# Designing a minibinder for a Solirubrobacter LuxR family protein

Our target was a regulatory LuxR family protein from Solirubrobacter.

Target sequence: MVHDWPERHASSPAELQARLAAERAEAPFLELRDGDGVQQIVPLEAQLTVGRSPSAGLALPWDAQVSRSHTSIECLDGVWTVLDDGRSTNGTFVNEERVAGRRTLRHLDVIRVGATRLRFHDPSEAGQDSKLTEVAGNVAIPTLTPAQLRVLGALCRPADGPASNEEIADELTVSIDTVKTHMRALFDAFDLQSSAPYRKRFELVKKAVDAGLVSPPR

Starting binder: SEEEKELFKDLVYISLFMKMNGLISEEVFDFIMGNLLEWNKELKKEYGFEFDMEDLSYREALKAVRRRLR

The predicted pose of the binder on its target:
Amino acid sequence: MVHDWPERHASSPAELQARLAAERAEAPFLELRDGDGVQQIVPLEAQLTVGRSPSAGLALPWDAQVSRSHTSIECLDGVWTVLDDGRSTNGTFVNEERVAGRRTLRHLDVIRVGATRLRFHDPSEAGQDSKLTEVAGNVAIPTLTPAQLRVLGALCRPADGPASNEEIADELTVSIDTVKTHMRALFDAFDLQSSAPYRKRFELVKKAVDAGLVSPPR
Amino acid sequence: SEEEKELFKDLVYISLFMKMNGLISEEVFDFIMGNLLEWNKELKKEYGFEFDMEDLSYREALKAVRRRLR
């Protein structure tokens, strides 16, 4: 086991397309996996209560560590926040920092309640205030073709590190040259062309995991 | 030579193994791999040897370590 290999989230090609489609709608949403490991995309309109109770706006009945009325996610004057003013037993965390009262949410923040993680998406924020910063080095998540998504999924499938081009080609029943073409497109899409050749593959997997694009093997 | 090509591949994968297991620093890894990049160019020029430094896998690194430890 390698120390720097990030733990991966499962995303099938269909799950990736659904999340990318939600991002293109340019409205905020939550991304999570339910108790059966199935991806859920939860649109956010103004307020969403989160709890184990069936009457919560987002019900998490599988998670015994979640309070019946645990926390709420609210939009106040265009600012999304999570609120936990002591109603939860085990606390609410944003990027592993405990929330005391109300906490502002930023695009791709991870909210943890009990053992369940909710990734907050605000696609309008992703493109708006960072255009100079993103030009200067931040990686935007591109629109990927279905073929590129399949290659990325196969690349990230082994638990012990990125798959080789041969392994990807075998899994997808395509030539190694086809895999190389898609890999170069993926390196370009994630702004890895200037990285050292021996680092590109590992950095691509890390970026895919950080963006929630990675699917574990079935 | 065939021995030279195999030594090159072993050094790439053993270095990757050491970096991924925390046995060498990022800086030492980059130094070693930079020199191996230059050697790869010479092996391609001299022998037509094709090794894709963008296609490294940890499974191959494990195989290389196991071969040398036996």
């Amino acid at each position: 086991m390698v120390h720097d290999w990030p733990e991966r989230h499962a995303s099938s090609p269909a799950e990736l397309q659904a999340r990318l489609a939600a991002e293109r709608a340019e409205a905020p949403f939550l991304e999570l996996r339910d108790g059966d490991g199935v991806q859920q995309i939860v649109p956010l309109e103004a307020q969403l209560t989160v709890g184990r109770s069936p009457s919560a706006g987002l019900a998490l009945p599988w998670d015994a560590q979640v309070s019946r009325s645990h926390t709420s996610i609210e939009c106040l004057d265009g600012v999304w926040t999570v609120l936990d003013d002591g109603r939860s037993t085990n606390g609410t965390f944003v990027n592993e920092e405990r929330v005391a009262g109300r906490r502002t949410l930023r695009h791709l923040d991870v909210i943890r309640v009990g053992a369940t993680r909710l990734r907050f998406h605000d696609p309008s924020e992703a493109g708006q205030d960072s255009k100079l910063t993103e030009v200067a080095g931040n990686v935007a998540i591109p629109t990927l073709t279905p073929a590129q998504l399949r290659v990325l999924g196969a690349l990230c499938r082994p638990a012990d590190g990125p798959a080789s081009n041969e392994e990807i080609a075998d899994e997808l029943t395509v030539s190694i040259d086809t895999v190389k073409t898609h890999m170069r497109a993926l390196f370009d899409a994630f702004d890895l062309q200037s990285s050292a050749p021996y680092r590109k593959r590992f950095e691509l997997v890390k970026k895919a995991v950080d963006a929630g694009l990675v699917s574990p093997p079935r | 030579s065939e021995e030279e090509k195999e030594l090159f591949k072993d050094l790439v994968y053993i270095s990757l193994f050491m970096k991924m297991n925390g046995l060498i620093s990022e800086e030492v890894f980059d130094f070693i791999m930079g020199n191996l990049l230059e050697w790869n160019k010479e092996l391609k020029k001299e022998y037509g040897f094709e090794f894709d430094m963008e296609d490294l896998s940890y499974r191959e690194a494990l195989k290389a370590v196991r071969r040398r430890l036996r």

All structures and binding effects here were computed, and none has been tested by experiment.

## Design 1: Phe29Tyr/Leu62Arg

For the Phe29Tyr/Leu62Arg variant, predicted affinity stayed about level with the starting binder. In the binder's second helix, Phe29 had rested against the target's Tyr198 and Arg199, and tyrosine kept only Tyr198. In the third helix, arginine replaced a leucine with no steady contact and formed a salt bridge to the target's Asp160. That bridge brought no net gain, so the starting binder remained the current lead.

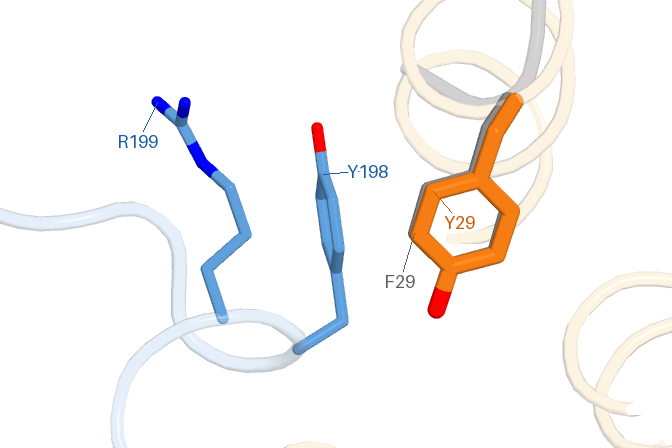
Phe29Tyr beside Tyr198 and Arg199, with the old side chain gray, the new one orange and target residues blue. Each close-up shows one of several predicted models, with close polar atoms joined by dashes; the text follows the consensus of the predictions, so the two can differ.

## Design 2: Phe29Met/Asp30Glu

With Phe29Met/Asp30Glu, predicted affinity fell. Met29 reached the target's Tyr198 but not Arg199. Next door, Asp30 had been doing two jobs, hydrogen bonding to Tyr198 and pairing with Arg199. Glutamate, one carbon longer, kept the salt bridge but lost the hydrogen bond, which suggests that reach mattered here as well as charge.

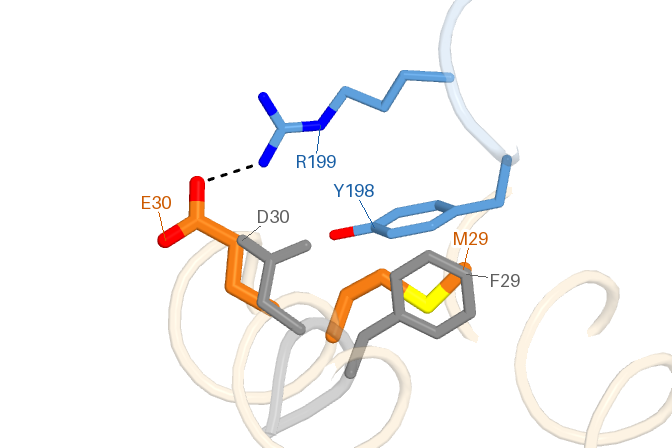
Phe29Met and Asp30Glu near the target's Tyr198 and Arg199.

## Design 3: Leu37Glu/Leu56Val

Next came Leu37Glu/Leu56Val, and modeled binding deteriorated. Both leucines had leaned on the target's Tyr198, one from the second helix and one from the loop after it. Glu37 retained only its contact with Pro197, while the shorter Val56 merely grazed Arg201. Stripping nonpolar cover from the Tyr198 ring was the likely cost.

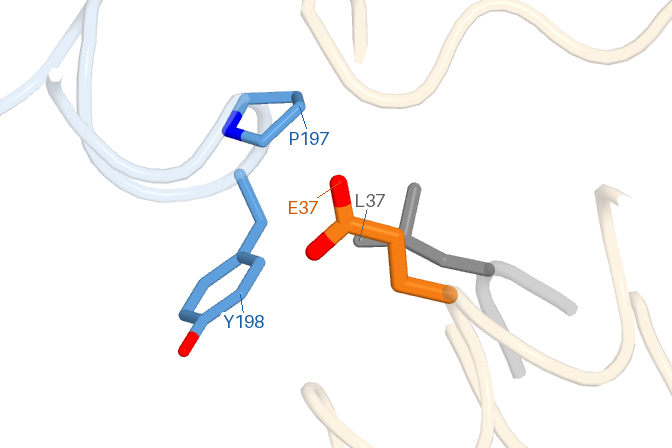
Leu37Glu beside the target's Pro197 and Tyr198.

## Design 4: Met53Trp/Glu54Met

For Met53Trp/Glu54Met, the prediction was that binding went down. In the binder's loop, tryptophan settled against the target's Pro197 and Tyr198, which methionine had only brushed.

But look at what Glu54 had done. It lay against the target's Phe187, Pro197 and Lys200, formed a salt bridge with that lysine, and made a backbone hydrogen bond to Arg201. Methionine kept only the Phe187 contact and the backbone bond, and neighboring Asp55 lost a hydrogen bond to the target's Asn165. These losses probably outweighed the added packing.

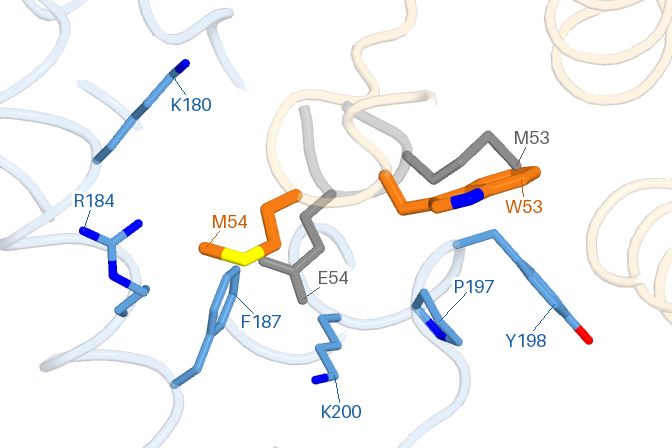
Met53Trp and Glu54Met, with target residues including Phe187, Pro197, Tyr198 and Lys200.

## Design 5: Phe29Tyr/Met53Phe

When Phe29Tyr/Met53Phe was applied, predicted binding strengthened, and this became the current lead. As before, Tyr29 touched the target's Tyr198 and gave up Arg199. Phe53 turned methionine's glancing contact into real packing against Pro197 and Tyr198, surfaces well suited to an aromatic ring. Since Tyr29 had also appeared in the neutral first design, Phe53 was the likelier contributor, though neither was tried alone.

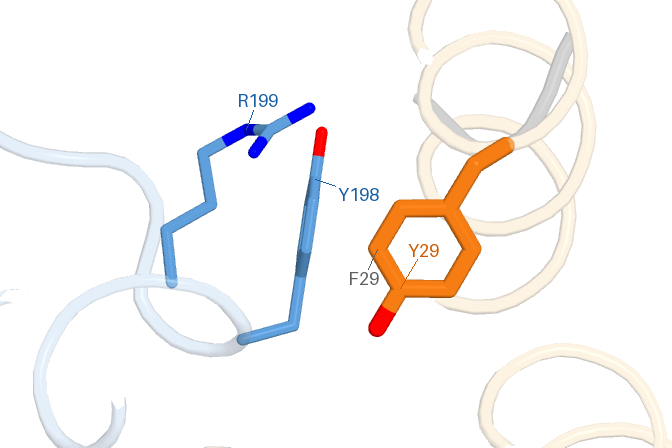
Phe29Tyr next to the target's Tyr198 and Arg199.

## Design 6: Glu54Asp/Asp55Ser

Taken as a pair, Glu54Asp/Asp55Ser appeared to disfavor binding strongly, and the binder could no longer be placed with confidence. In the current lead, Asp55 nestled against the target's Asn165, hydrogen bonded to it and formed a salt bridge with Arg201. Serine removed that charge, while aspartate shortened the reach of position 54 toward Lys200. Either could have unsettled the loop.

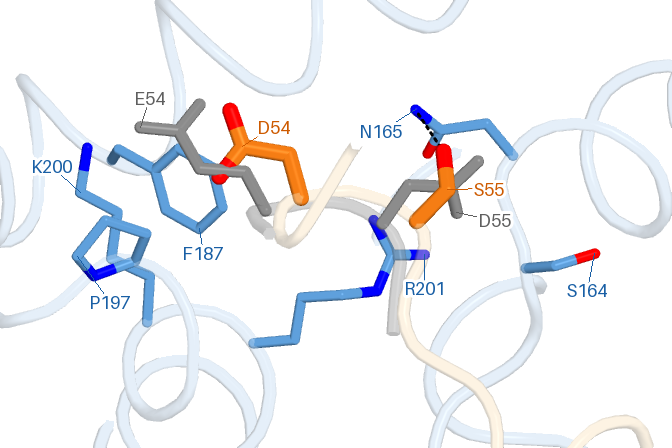
Glu54Asp and Asp55Ser, with target residues including Asn165, Phe187, Lys200 and Arg201.

## Design 7: Met20Tyr/Phe53Trp

For the Met20Tyr/Phe53Trp variant, computed affinity fell below that of the current lead. Tyr20, in the first helix, met the target's Phe202 just as methionine had, and Trp53 kept Pro197 and Tyr198. Elsewhere, the binder's Glu26 gained packing against Arg199, while Glu54 slipped off Pro197. The larger rings may have crowded the fit, but the contacts did not clearly explain the drop.

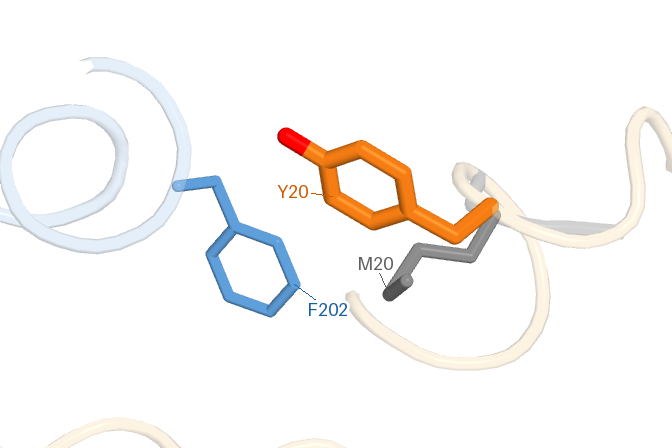
Met20Tyr near the target's Phe202, with the old binder laid onto the new pose.

## Design 8: Glu26Trp/Phe53Val

With Glu26Trp/Phe53Val, predicted affinity fell sharply. Glu26, in the second helix, had formed a salt bridge with the target's Arg199, whereas tryptophan could only lie against it. Val53 reached Pro197 but not Tyr198. The binder's Asp30 also traded its hydrogen bond to Tyr198 for one involving backbone, and Glu54 left Phe187. Charge pairing and packing seemed to suffer together.

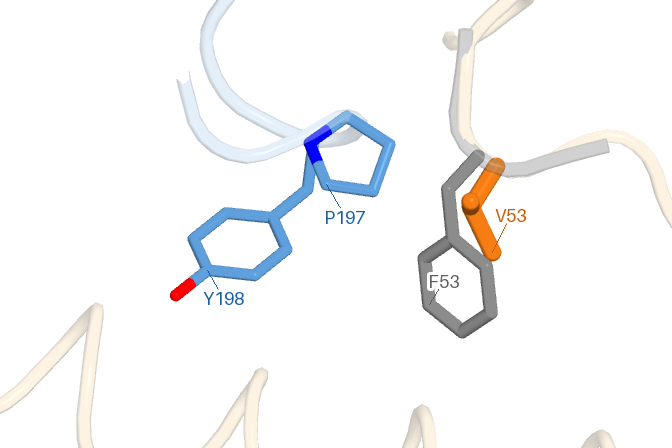
Phe53Val beside the target's Pro197 and Tyr198.

## Design 9: Glu54Val/Leu56Glu

Then came Glu54Val/Leu56Glu: modeled binding deteriorated severely, and no reliable arrangement of the complex emerged. Valine could not supply Glu54's salt bridge to the target's Lys200. Meanwhile, glutamate put a charge where the current lead's Leu56 lay against the target's Tyr198 and Phe202. Moving the acid along the loop plausibly mismatched both sites.

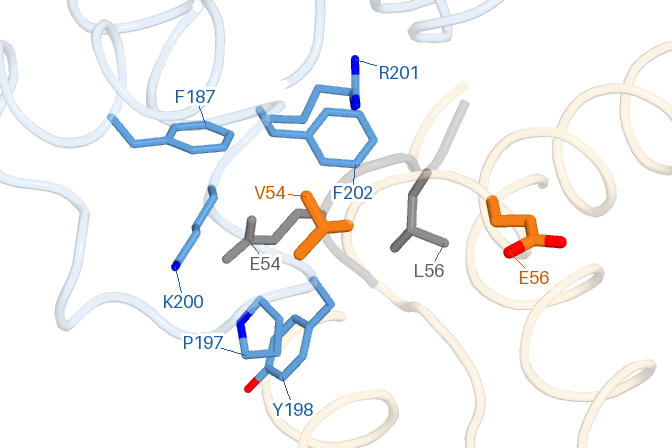
Glu54Val and Leu56Glu, with target residues including Tyr198, Lys200 and Phe202.

## Design 10: Met33Arg/Glu54Gln

The prediction for Met33Arg/Glu54Gln was that binding went far down, again with the binder's position uncertain. Met33, in the second helix, had contacted the target's Tyr198, and arginine brought positive charge toward a target helix already carrying Arg199, Lys200 and Arg201. Glutamine preserved Glu54's shape but not its charge. Both may have weakened the electrostatic match, and we could not separate them.

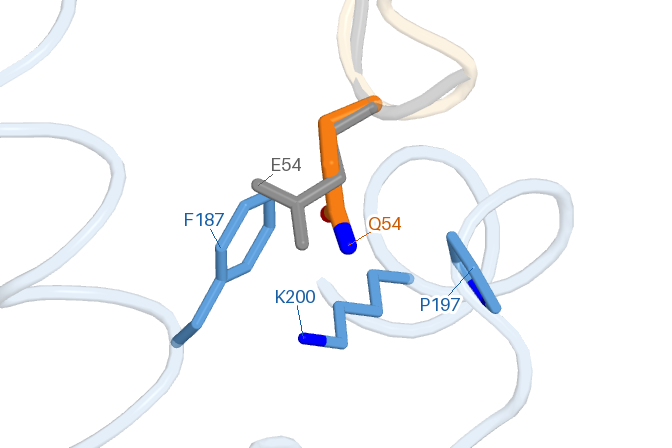
Glu54Gln near the target's Phe187, Pro197 and Lys200, with the variant laid onto the earlier design's pose.

## Design 11: Glu54Gly/Leu56Trp

When Glu54Gly/Leu56Trp was applied, predicted binding weakened greatly. Of Glu54's interactions, glycine kept only the backbone hydrogen bond to the target's Arg201. Trp56 retained Phe202, picked up Pro162 and Arg201, and made a backbone hydrogen bond to that arginine, but it left Tyr198. The binder's Asp30 and Leu37 lost their holds on Tyr198 too. Notice that new contacts, including Tyr29 bonding to the Tyr198 backbone, apparently did not compensate.

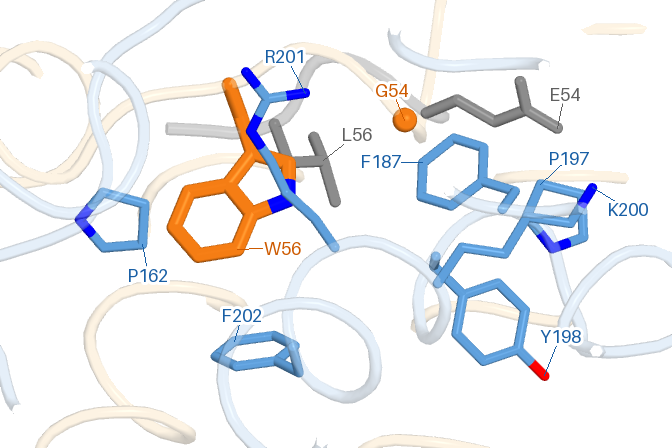
Glu54Gly and Leu56Trp, with target residues including Pro162, Tyr198, Lys200, Arg201 and Phe202.

## Design 12: Glu54Lys/Asp55Gly

Taken together, Glu54Lys/Asp55Gly appeared to disfavor binding heavily, leaving no trustworthy model of the complex. The loop lost both acids that had paired with the target's Lys200 and Arg201. Lysine would be expected to repel those residues, and glycine offered no side chain to Asn165.

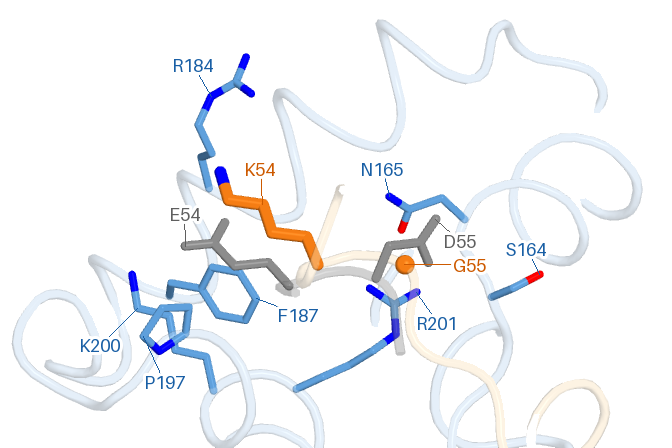
Glu54Lys and Asp55Gly near the target's Asn165, Lys200 and Arg201, with the variant laid onto the earlier design's pose.

## Design 13: Phe53Leu/Asp55Glu

For the Phe53Leu/Asp55Glu variant, predicted affinity fell steeply, and the binder found no dependable placement. Both substitutions looked conservative. Yet leucine lacked the flat ring that had met the target's Pro197 and Tyr198, and glutamate extended the carboxylate that had served Asn165 and Arg201. Preserving hydrophobicity and charge was not enough, so this loop probably depended on shape too.

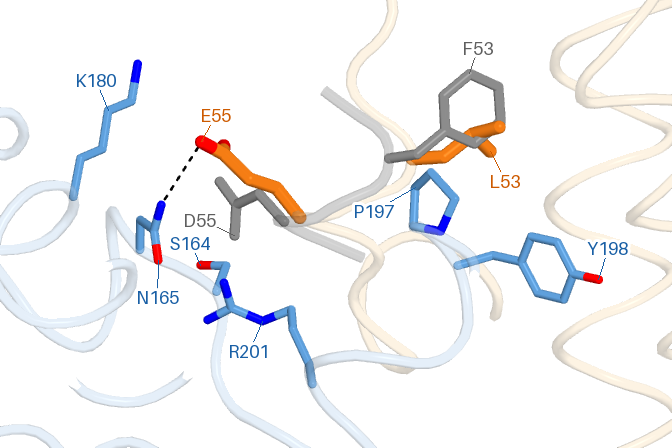
Phe53Leu and Asp55Glu, with target residues including Asn165, Pro197, Tyr198 and Arg201.

## Design 14: Met20Lys/Ser57Thr

With Met20Lys/Ser57Thr, predicted affinity rose, and this replaced Design 5 as the current lead. Lys20 gave up methionine's contact with the target's Phe202 and found no steady partner. Thr57, at the end of the loop, touched the target's Ser164 as serine had.

The gains were next door, where the binder's Tyr58 left Asp160 and settled against Gly161, Pro162 and Phe202. That seating of its ring may explain the improvement, though we could not assign it to either substitution.

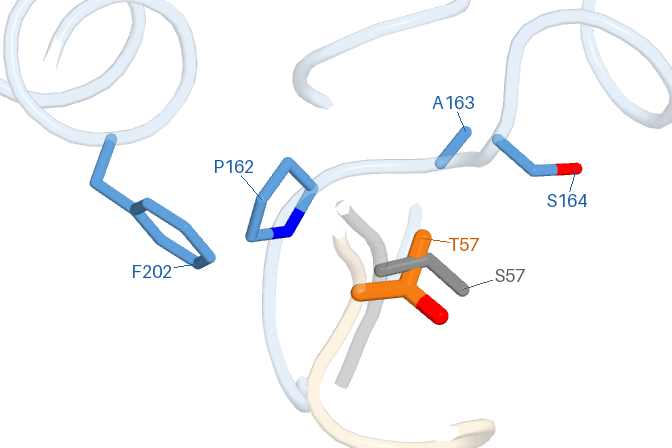
Ser57Thr near the target's Pro162, Ala163, Ser164 and Phe202.

## Design 15: Glu26Leu/Leu37Trp

Next was Glu26Leu/Leu37Trp, and modeled binding deteriorated badly. Leu26 lost the salt bridge to the target's Arg199 and made no lasting contact. Trp37 kept Pro197 but lost Tyr198, as glutamate had at this position. The binder's Tyr29 gained a hydrogen bond to the Tyr198 backbone, while Asp30 lost its own bond to that residue. The second helix seemed to have loosened its hold on Tyr198 and Arg199.

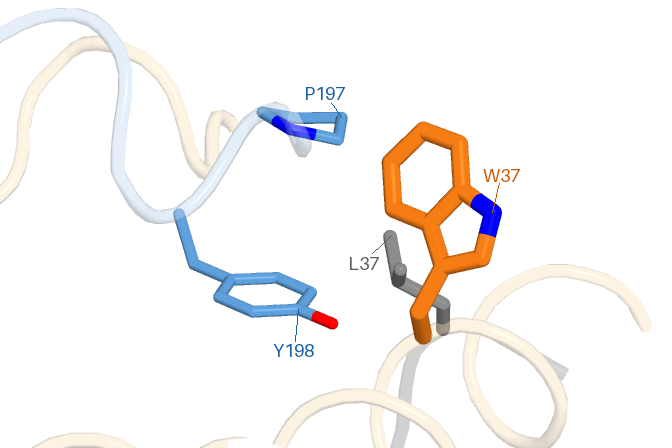
Leu37Trp beside the target's Pro197 and Tyr198.

## Design 16: Lys5Ile/Glu60Lys

For Lys5Ile/Glu60Lys, the prediction was that binding went up, making this the current lead. Position 5, in the first helix, had no steady target contact before or after. Lys60, in the third helix, only skimmed the target's Ser164, where glutamate had made no stable contact.

Elsewhere, the binder's Lys19 gained packing and a salt bridge with the target's Glu97, and Lys20 hydrogen bonded to the backbone of Glu96. Engaging this acidic loop probably helped, but the contacts did not show how the substitutions brought it about.

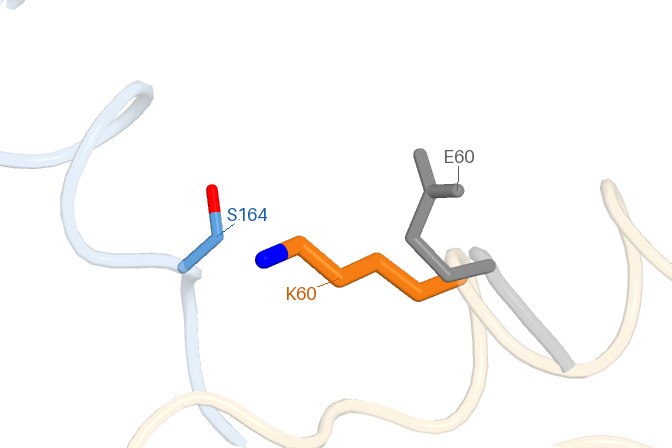
Glu60Lys near the target's Ser164, with the old binder laid onto the new pose.

## What this target wants from a binder

Design 16 was the best overall, with a confidently modeled interface and predicted binding far better than at the start. It carried Lys5Ile/Met20Lys/Phe29Tyr/Met53Phe/Ser57Thr/Glu60Lys.

Final binder: SEEEIELFKDLVYISLFMKKNGLISEEVYDFIMGNLLEWNKELKKEYGFEFDFEDLTYRKALKAVRRRLR

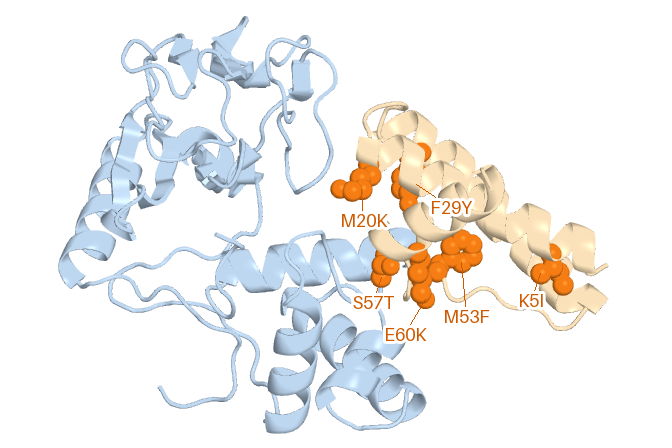
The final complex, with the target pale blue, the binder pale orange and side chains that differ from the start as orange spheres.

Substitutions always came in pairs, so these preferences are inferences. First, the predictions favored nonpolar and aromatic cover for the target's Tyr198, supplied by the binder's Tyr29, Met33, Leu37, Phe53 and Leu56. Leu37 and Phe53 also covered Pro197, while Leu16, Leu56 and Tyr58 met Phe202.

Second, they favored acids of the right length facing the target's basic helix: Glu26 and Asp30 for Arg199, Glu54 for Lys200, and Asp55 for Arg201 and nearby Asn165. Every design that replaced one of these was predicted to bind less well.

Third, they favored basic side chains toward the target's acidic patches, with Lys19 and Lys20 at the Glu96–Glu97 loop and Arg59 pairing with Asp160 and Glu167. An added salt bridge was no guarantee, as Arg62 showed.

The predictions argued against neutralizing or resizing the binder's key acids, putting charges at positions 33, 37 or 56, and accepting extra bulk at the expense of contact with the target's Tyr198.